Tuning a nanobody against a Pseudomonadota phosphohydrolase

Target, a phosphohydrolase from Pseudomonadota (possibly a single domain of it): MLELITPTQNILPSFAERLEIFRHQAAGLACIRRWNGACEVTVAQHCVQACDLASSQAAGYALIHDIEEFDTGDIITPVKNTLRRLGVWQRFETEIVLPIRRHFTLLAGLDWPWPQAVLHEVHEIDQRLKATEYRDCVDPSLVRLSAGDLAKPFDEYMLPWSATKAERVFMDRARRVLPALGGCDAG

Starting nanobody (VHH): QVQLVETGGGLVQPGGSLRLSCTASGFTFGDYSMNWVRQAPGKGLEWLSRIIGEGGLIKYADSVKGRFTISRDNAKNTLYLQMNSLQPDDTAVYFCARGKEPGGGYSDELASWGQGTQVTVSS

Backbone model:
């Protein structure tokens, strides 16, 4: 049962509690491999790389854009497409994905709903990272995906990180780009 | 002030190896793409390599792919270029250069440069 979204907040989590919540998420995301395990890149690394490719306005949102995968796992495109054909994807998104995203967006000190320009930027980066992962890090014998619908990959070659590195770097970025964690509006 | 200082250049024989370093200050090093560029005598600038973030995304020019390795240590604010199988054509001044914007969208623009270090490959 997913009970992560609890709007009954008369007292917001402390700075220390927010740090621990995000550390817990980073550790979990670092254990989830992209492409249903066919890729050595973790969700944590994917999120960090999205953050590093994003504009300053979008960096914090890019870092957390797949944070619900801690709870749902990495849902590959063929499964999402099947859920769409069955007419249930939008309800899954509305009832599970978006409430988790909202929860962590607010915990991070970011705006909800996400600004439209941020949504577009994060989506484009995500699609290009997915294509780059496929080119560089996915064993095609383990995935039956047509290359015809992938976005243009980034020119850079992608190198997988260990889970330990992915977790550490995720938290380093969180402390630098998420306002509620002391993010880089600090002077 | 943004400062980039290259070290590690010198004279090396053909087939040899050399490791360049670039020490950065005045900005949050891990937020920017870092690049190596060289200028051979009488020639224009040649971009060689870029590294993004903690080294998960790397690009090389075809002229150096397989022989040169870019890396960075963000804790030490230092960029590296390991150069192997050096040939006389690799003789140049080597510069490190920072991307124009921190995380600021994907871009190949370079904005801040070091003073360069000379690499000479000769018998």
């Amino acid at each position: 049962m997913l009970e992560l979204i609890t709007p009954t907040q008369n007292i917001l989590p402390s700075f220390a509690e927010r740090l621990e919540i995000f550390r817990h998420q980073a550790a979990g995301l670092a254990c989830i491999r992209r492409w249903n395990g066919a890729c050595e890149v973790t969700v944590a690394q994917h999120c960090v790389q999205a953050c590093d490719l994003a504009s300053s306005q979008a960096a914090g949102y890019a870092l957390i854009h797949d944070i619900e995968e801690f709870d749902t796992g990495d849902i590959i495109t063929p499964v999402k497409n099947t859920l769409r054909r069955l007419g249930v994807w939008q309800r899954f998104e509305t009832e599970i994905v978006l409430p988790i995203r909202r929860h962590f967006t607010l915990l991070a000190g970011l705006d909800w709903p996400w600004p439209q320009a941020v949504l577009h930027e994060v989506h484009e980066i995500d699609q290009r990272l997915k294509a780059t992962e496929y080119r560089d890090c996915v064993d095609p014998s383990l995935v039956r995906l047509s290359a015809g619908d992938l976005a243009k990959p980034f020119d850079e070659y992608m190198l997988p990180w260990s889970a330990t590195k992915a977790e550490r770097v995720f938290m380093d970025r969180a402390r630098r780009v998420l306002p509620a964690l002391g993010g880089c509006d600090a002077g | 002030q943004v400062q980039l200082v290259e070290t590690g250049g010198g004279l090396v024989q053909p087939g040899g190896s050399l490791r360049l370093s670039c020490t950065a200050s005045g900005f949050t090093f891990g937020d920017y793409s870092m690049n190596w560029v060289r200028q051979a005598p009488g020639k224009g600038l040649e971009w060689l390599s870029r590294i993004i973030g903690e080294g998960g995304l790397i690009k090389y020019a075809d002229s150096v792919k397989g022989r040169f390795t870019i890396s960075r240590d963000n804790a030490k604010n230092t960029l590296y270029l390991q150069m192997n199988s050096l040939q006389p054509d690799d003789t140049a001044v080597y510069f490190c250069a920072r991307g124009k914007e921190p995380g600021g969208g994907y871009s190949d623009e370079l904005a801040s440069w070091g003073q360069g270090t000379q690499v000479t490959v000769s018998s």

The site combined target helices with a loop running from Asp155 to Trp161. In the starting model, the nanobody's CDR2 lay along this loop, with Gly56 and Ile58 making backbone hydrogen bonds to target Leu159 and Tyr157. Binder Arg50 and Lys59 paired with the acidic Glu156 and Asp155, while binder Glu54 and Asp31 met Arg173 and Arg176 in a helical stretch. Numbering is sequential along each chain and follows no antibody scheme.

All structures and binding outcomes here were computed, and none came from an assay. Each mutant was made from the best design so far, called the template, and compared with it.

1. Gly105→Leu changed a CDR3 residue that only brushed target Leu53, Ala54 and Ser55. Predicted binding was essentially unchanged, and the template kept its glycine. The leucine made a backbone hydrogen bond to target Leu53 and rested against Ile125 and Phe154, but these added contacts brought no clear benefit.

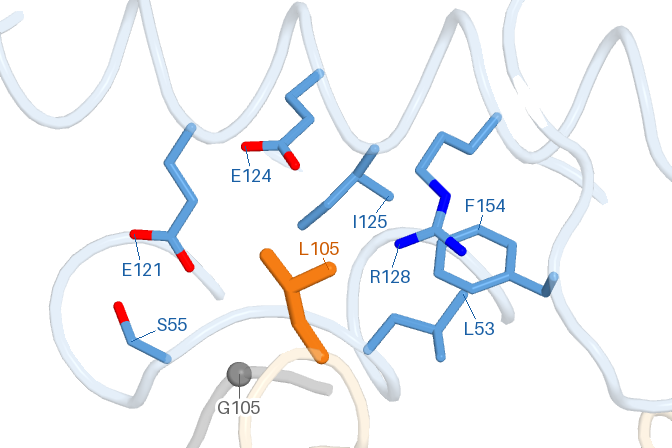
Gly105→Leu, with the old residue in gray, the new one in orange and target residues, including Leu53, Ile125 and Phe154, in blue. Dashes in these pictures mark polar contacts in a single prediction; only those that persist from model to model count as bonds in the text.

2. Gly56→Ile put a branched side chain on the CDR2 residue whose backbone bonded to target Leu159. Predicted binding was sharply reduced. The mutant could not be placed reliably on the target, so its contacts are unknown. There may have been too little room for isoleucine where the two backbones met.

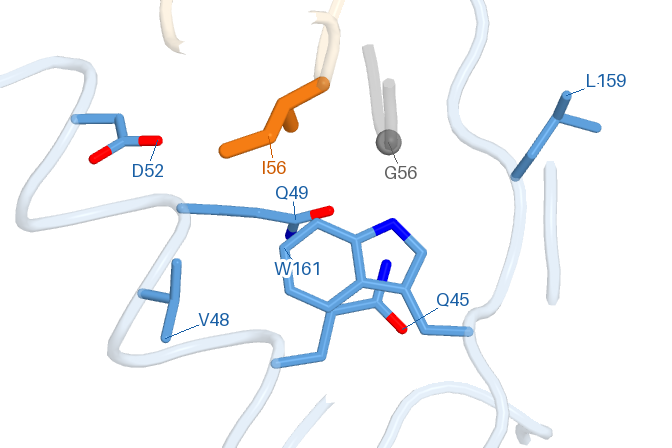
Gly56→Ile, shown with target Gln45, Gln49, Leu159 and Trp161.

3. Arg50→Asn replaced the CDR2 arginine that formed a salt bridge with target Glu156. This mutant was expected to be a weaker binder. Asparagine still hydrogen-bonded to Glu156, which suggests that a neutral partner could not fully replace a positive charge.

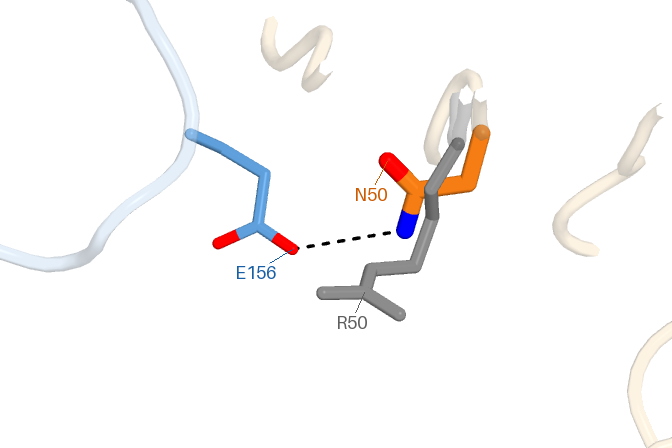
Arg50→Asn, shown with target Glu156.

4. Ile52→Phe enlarged a CDR2 side chain that leaned on target Glu156. Predicted binding improved, and the mutant became the template. The ring kept that contact and also reached target Asp52 and Leu53, probably filling space that isoleucine had left open. Elsewhere, target Arg173 gained a hydrogen bond with the backbone of binder Gly30 and a salt bridge with Asp31, and binder Glu54 gained a backbone hydrogen bond to Trp161.

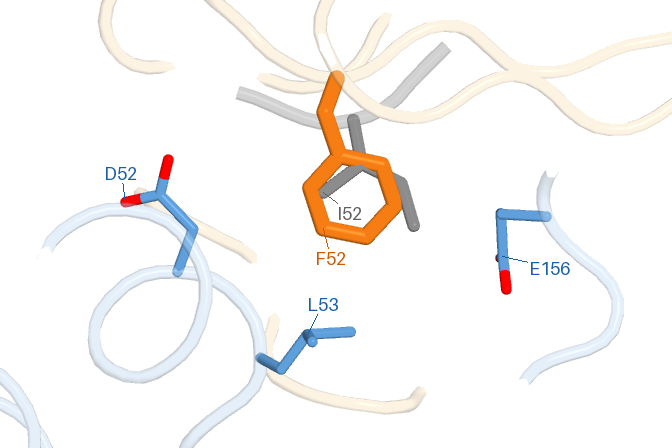
Ile52→Phe, shown with target Asp52, Leu53 and Glu156.

5. Gly104→Val altered a CDR3 residue in marginal contact with target Asp52. The predicted effect was strongly negative. Valine made the same glancing contact, so the contacts do not explain the loss. The loop may have needed a backbone shape that comes more easily to glycine.

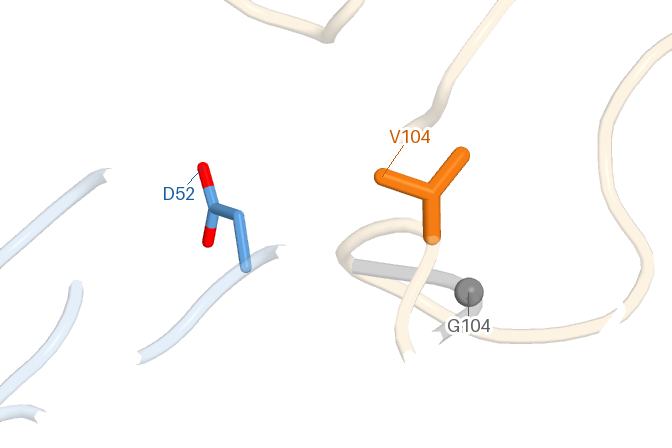
Gly104→Val, shown with target Asp52.

6. Glu101→Asn removed a negative charge from CDR3, at a position that grazed target Ser56. The substitution was predicted to stabilize the complex and joined Phe52 in the template. Asparagine had no lasting contact with the target, so any benefit was presumably indirect, perhaps through loop shape or less repulsion from acidic parts of the site.

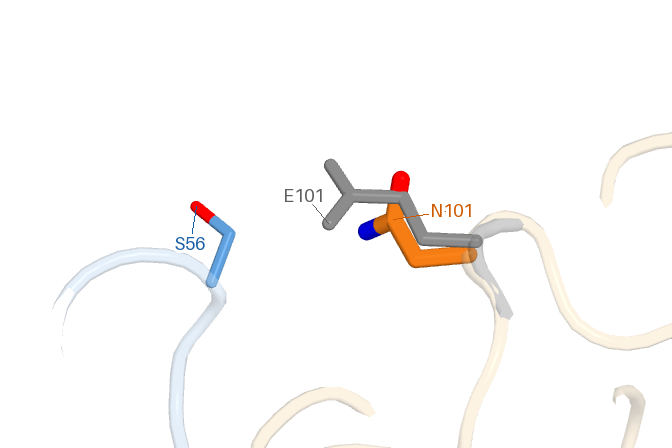
Glu101→Asn, shown with target Ser56.

7. Glu54→Arg reversed a charge in CDR2. In this template, the glutamate formed salt bridges with target Lys165 and Arg168, made backbone hydrogen bonds to Trp161 and Lys165, touched Val169 and sat near the like-charged Asp172. The mutant was expected to be a much weaker binder. No dependable bound structure emerged. Repulsion from Lys165 and Arg168 plausibly outweighed any attraction to Asp172.

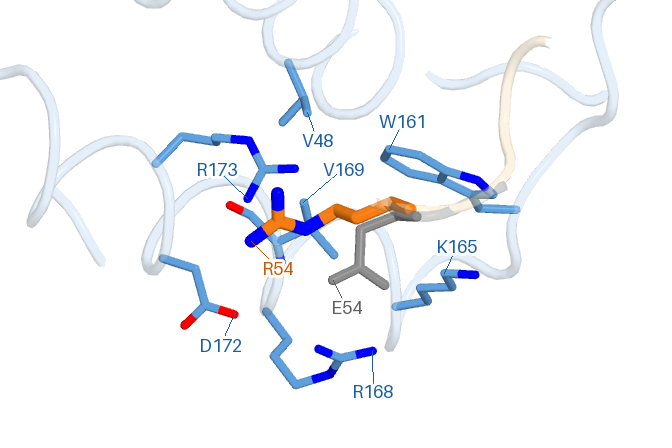
Glu54→Arg laid onto the template's pose, with target Trp161, Lys165, Arg168 and Asp172.

8. Tyr106→Trp enlarged a CDR3 aromatic residue that had initially hydrogen-bonded to target Glu156 but by now only skimmed Leu53, Ala54 and Ser55. Predicted binding stayed about the same, and tyrosine was retained. Tryptophan made only faint contact with target Leu53, so neither ring seemed to contribute much in this template.

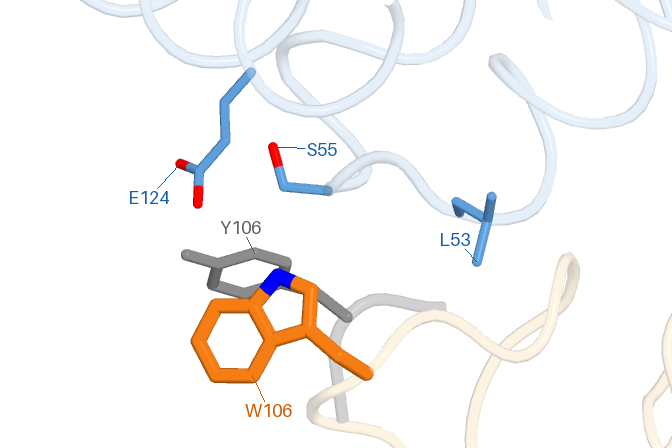
Tyr106→Trp, shown with target Leu53, Ser55 and Glu124.

9. Phe52→Ile restored the original residue in place of the ring that spanned target Asp52, Leu53 and Glu156. Predicted binding was greatly reduced. Isoleucine reached only Glu156, and the bonds that binder Gly30, Asp31 and Glu54 had gained with phenylalanine disappeared. Binder Glu54 paired with Arg173 again and Tyr106 met Phe154, but these did not compensate. The ring apparently helped seat the neighboring residues as well.

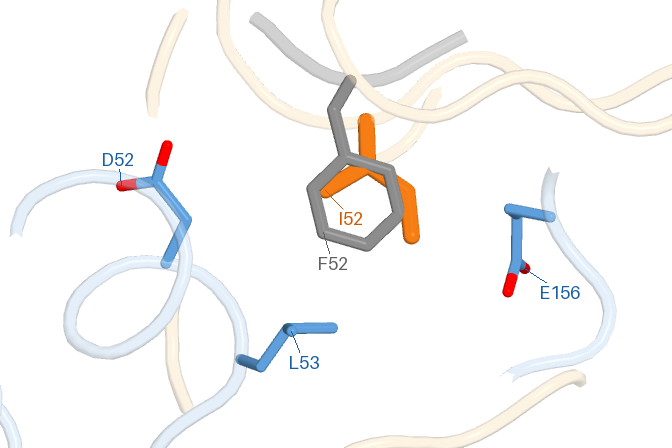
Phe52→Ile, shown with target Asp52, Leu53 and Glu156.

10. Gly53→Glu added an acidic side chain to CDR2, where glycine lay just within reach of target Arg173. It was predicted to destabilize the complex severely. The glutamate pressed against target Asp52, and repulsion between them probably contributed. Binder Gly30 and Asp31 also lost their bonds to Arg173, although Tyr106 gained contacts with target Leu53 and Glu156.

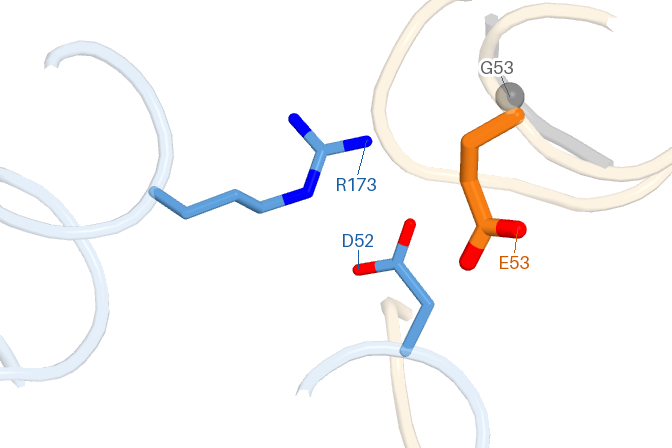
Gly53→Glu, shown with target Asp52 and Arg173.

11. Phe52→Ser swapped the ring lying against target Asp52, Leu53 and Glu156 for a small polar group. The predicted effect was large and negative. Serine held no consistent contact, most likely because it was too short to span the gap. Binder Gly30 also lost its bond to Arg173, and Leu57 came away from target Gln49.

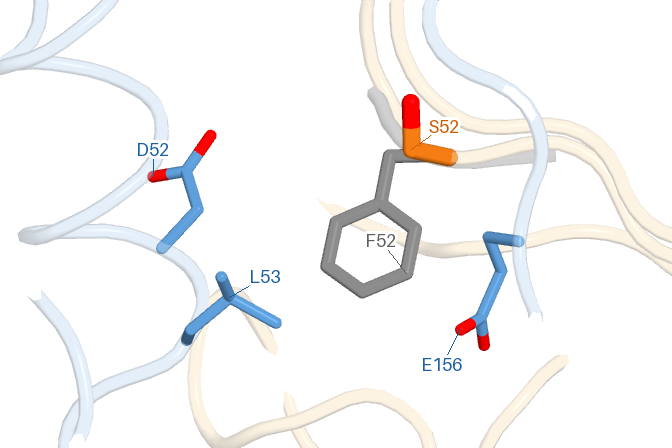
Phe52→Ser, shown with target Asp52, Leu53 and Glu156.

12. Gly56→Ser placed a small side chain at the backbone link to target Leu159. Predicted binding was reduced. Serine kept that link, hydrogen-bonded to target Gln49 and touched Trp161, while binder Tyr106 picked up Phe154, so the contacts alone do not account for the result. Together with the larger loss for isoleucine, it suggests that tight space or backbone geometry favored glycine.

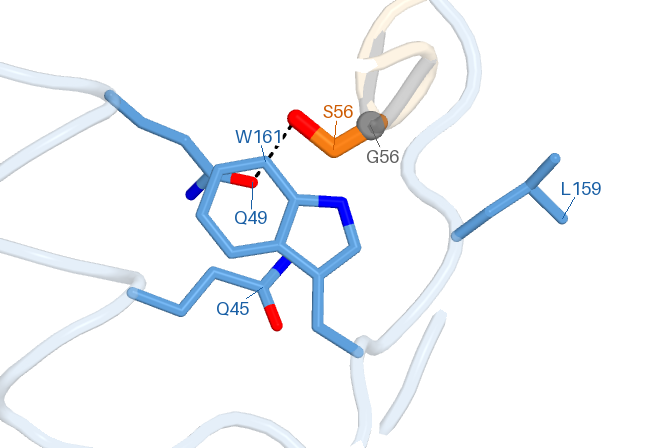
Gly56→Ser, shown with target Gln45, Gln49, Leu159 and Trp161.

13. Gly105→Ile changed a CDR3 glycine that, in this template, made a backbone hydrogen bond to target Asp52. The mutant was expected to be a far weaker binder. Its backbone bonded to target Ala54 instead, hinting that the loop had shifted. Leucine may have been tolerated earlier because the starting design had no Asp52 bond to lose, or because it branches farther from the backbone than isoleucine does.

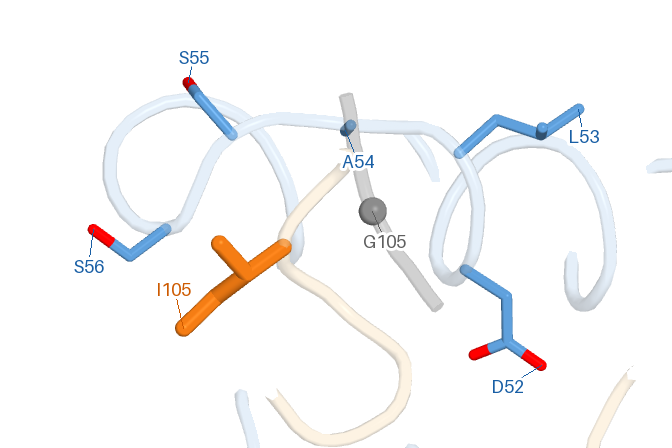
Gly105→Ile, shown with target residues Asp52 through Ser56.

14. Phe52→Lys put a flexible, positive side chain where the ring contacted target Asp52, Leu53 and Glu156. Predicted binding was steeply reduced, and the model gave no trustworthy arrangement of the complex. Despite its acidic neighbors, this position appeared to need broad aromatic packing more than a complementary charge.

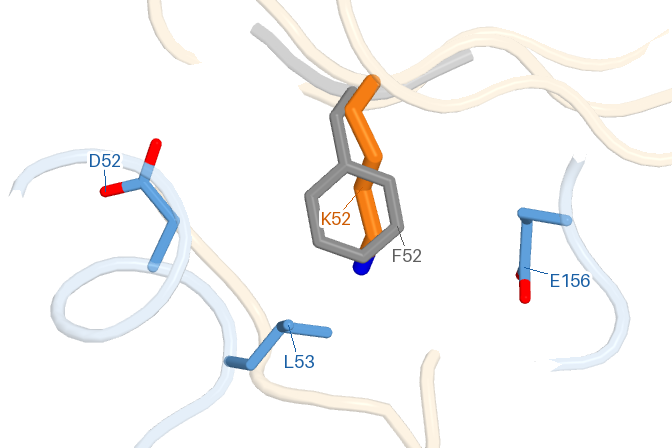
Phe52→Lys, shown with target Asp52, Leu53 and Glu156.

15. Gly30→Trp introduced a large ring into CDR1, where the glycine backbone hydrogen-bonded to target Arg173. The substitution was predicted to destabilize the complex greatly. Tryptophan kept only a light contact with Arg173, and binder Pro102 lost its packing against target Arg176. The added bulk may have disturbed the fit of both CDR1 and CDR3.

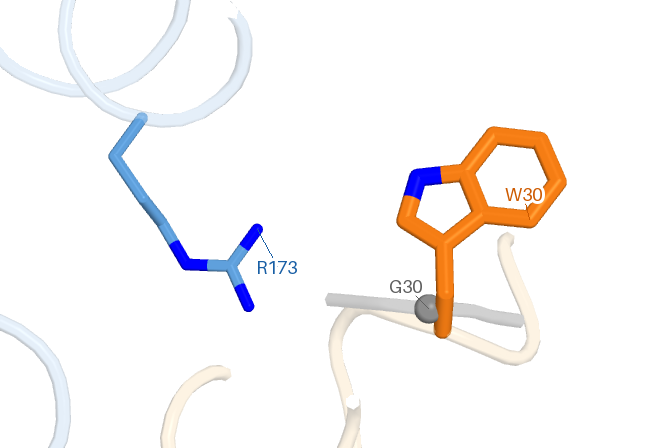
Gly30→Trp, shown with target Arg173.

The best design overall carried Ile52→Phe + Glu101→Asn. Its interface was modelled with confidence, and it was expected to be a much stronger binder than the starting nanobody.

Final sequence: QVQLVETGGGLVQPGGSLRLSCTASGFTFGDYSMNWVRQAPGKGLEWLSRIFGEGGLIKYADSVKGRFTISRDNAKNTLYLQMNSLQPDDTAVYFCARGKNPGGGYSDELASWGQGTQVTVSS

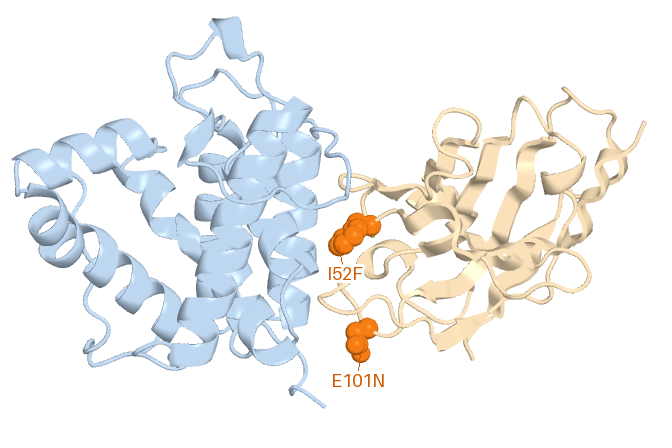
The whole final complex, with the target in pale blue, the binder in pale orange and the side chains of Phe52 and Asn101 as orange spheres.

For this target, the predictions favor an interface carried by CDR2. Binder position 52 did best with phenylalanine, whose ring covered target Asp52, Leu53 and Glu156. Position 50 favored a positive side chain facing target Glu156, and position 54 favored glutamate over arginine beside target Lys165 and Arg168. Gly56 and Ile58 supplied the backbone pairing with the target loop, supported by the hydrophobic Leu57 and by Lys59's salt bridge to Asp155, although positions 57 to 59 were never varied.

Outside CDR2, the favored design kept Gly30, Asp31 and Pro102 against the target's Arg173 and Arg176 patch, kept Gly105 bonded to target Asp52, and had a neutral asparagine at 101. The predictions argue against isoleucine, serine or lysine at binder position 52, an acid at 53, a charge reversal at 54 and even a small side chain at 56. They also disfavor tryptophan at 30 and beta-branched residues at 104 or 105. No replacement of a glycine improved predicted binding, even when it added contacts.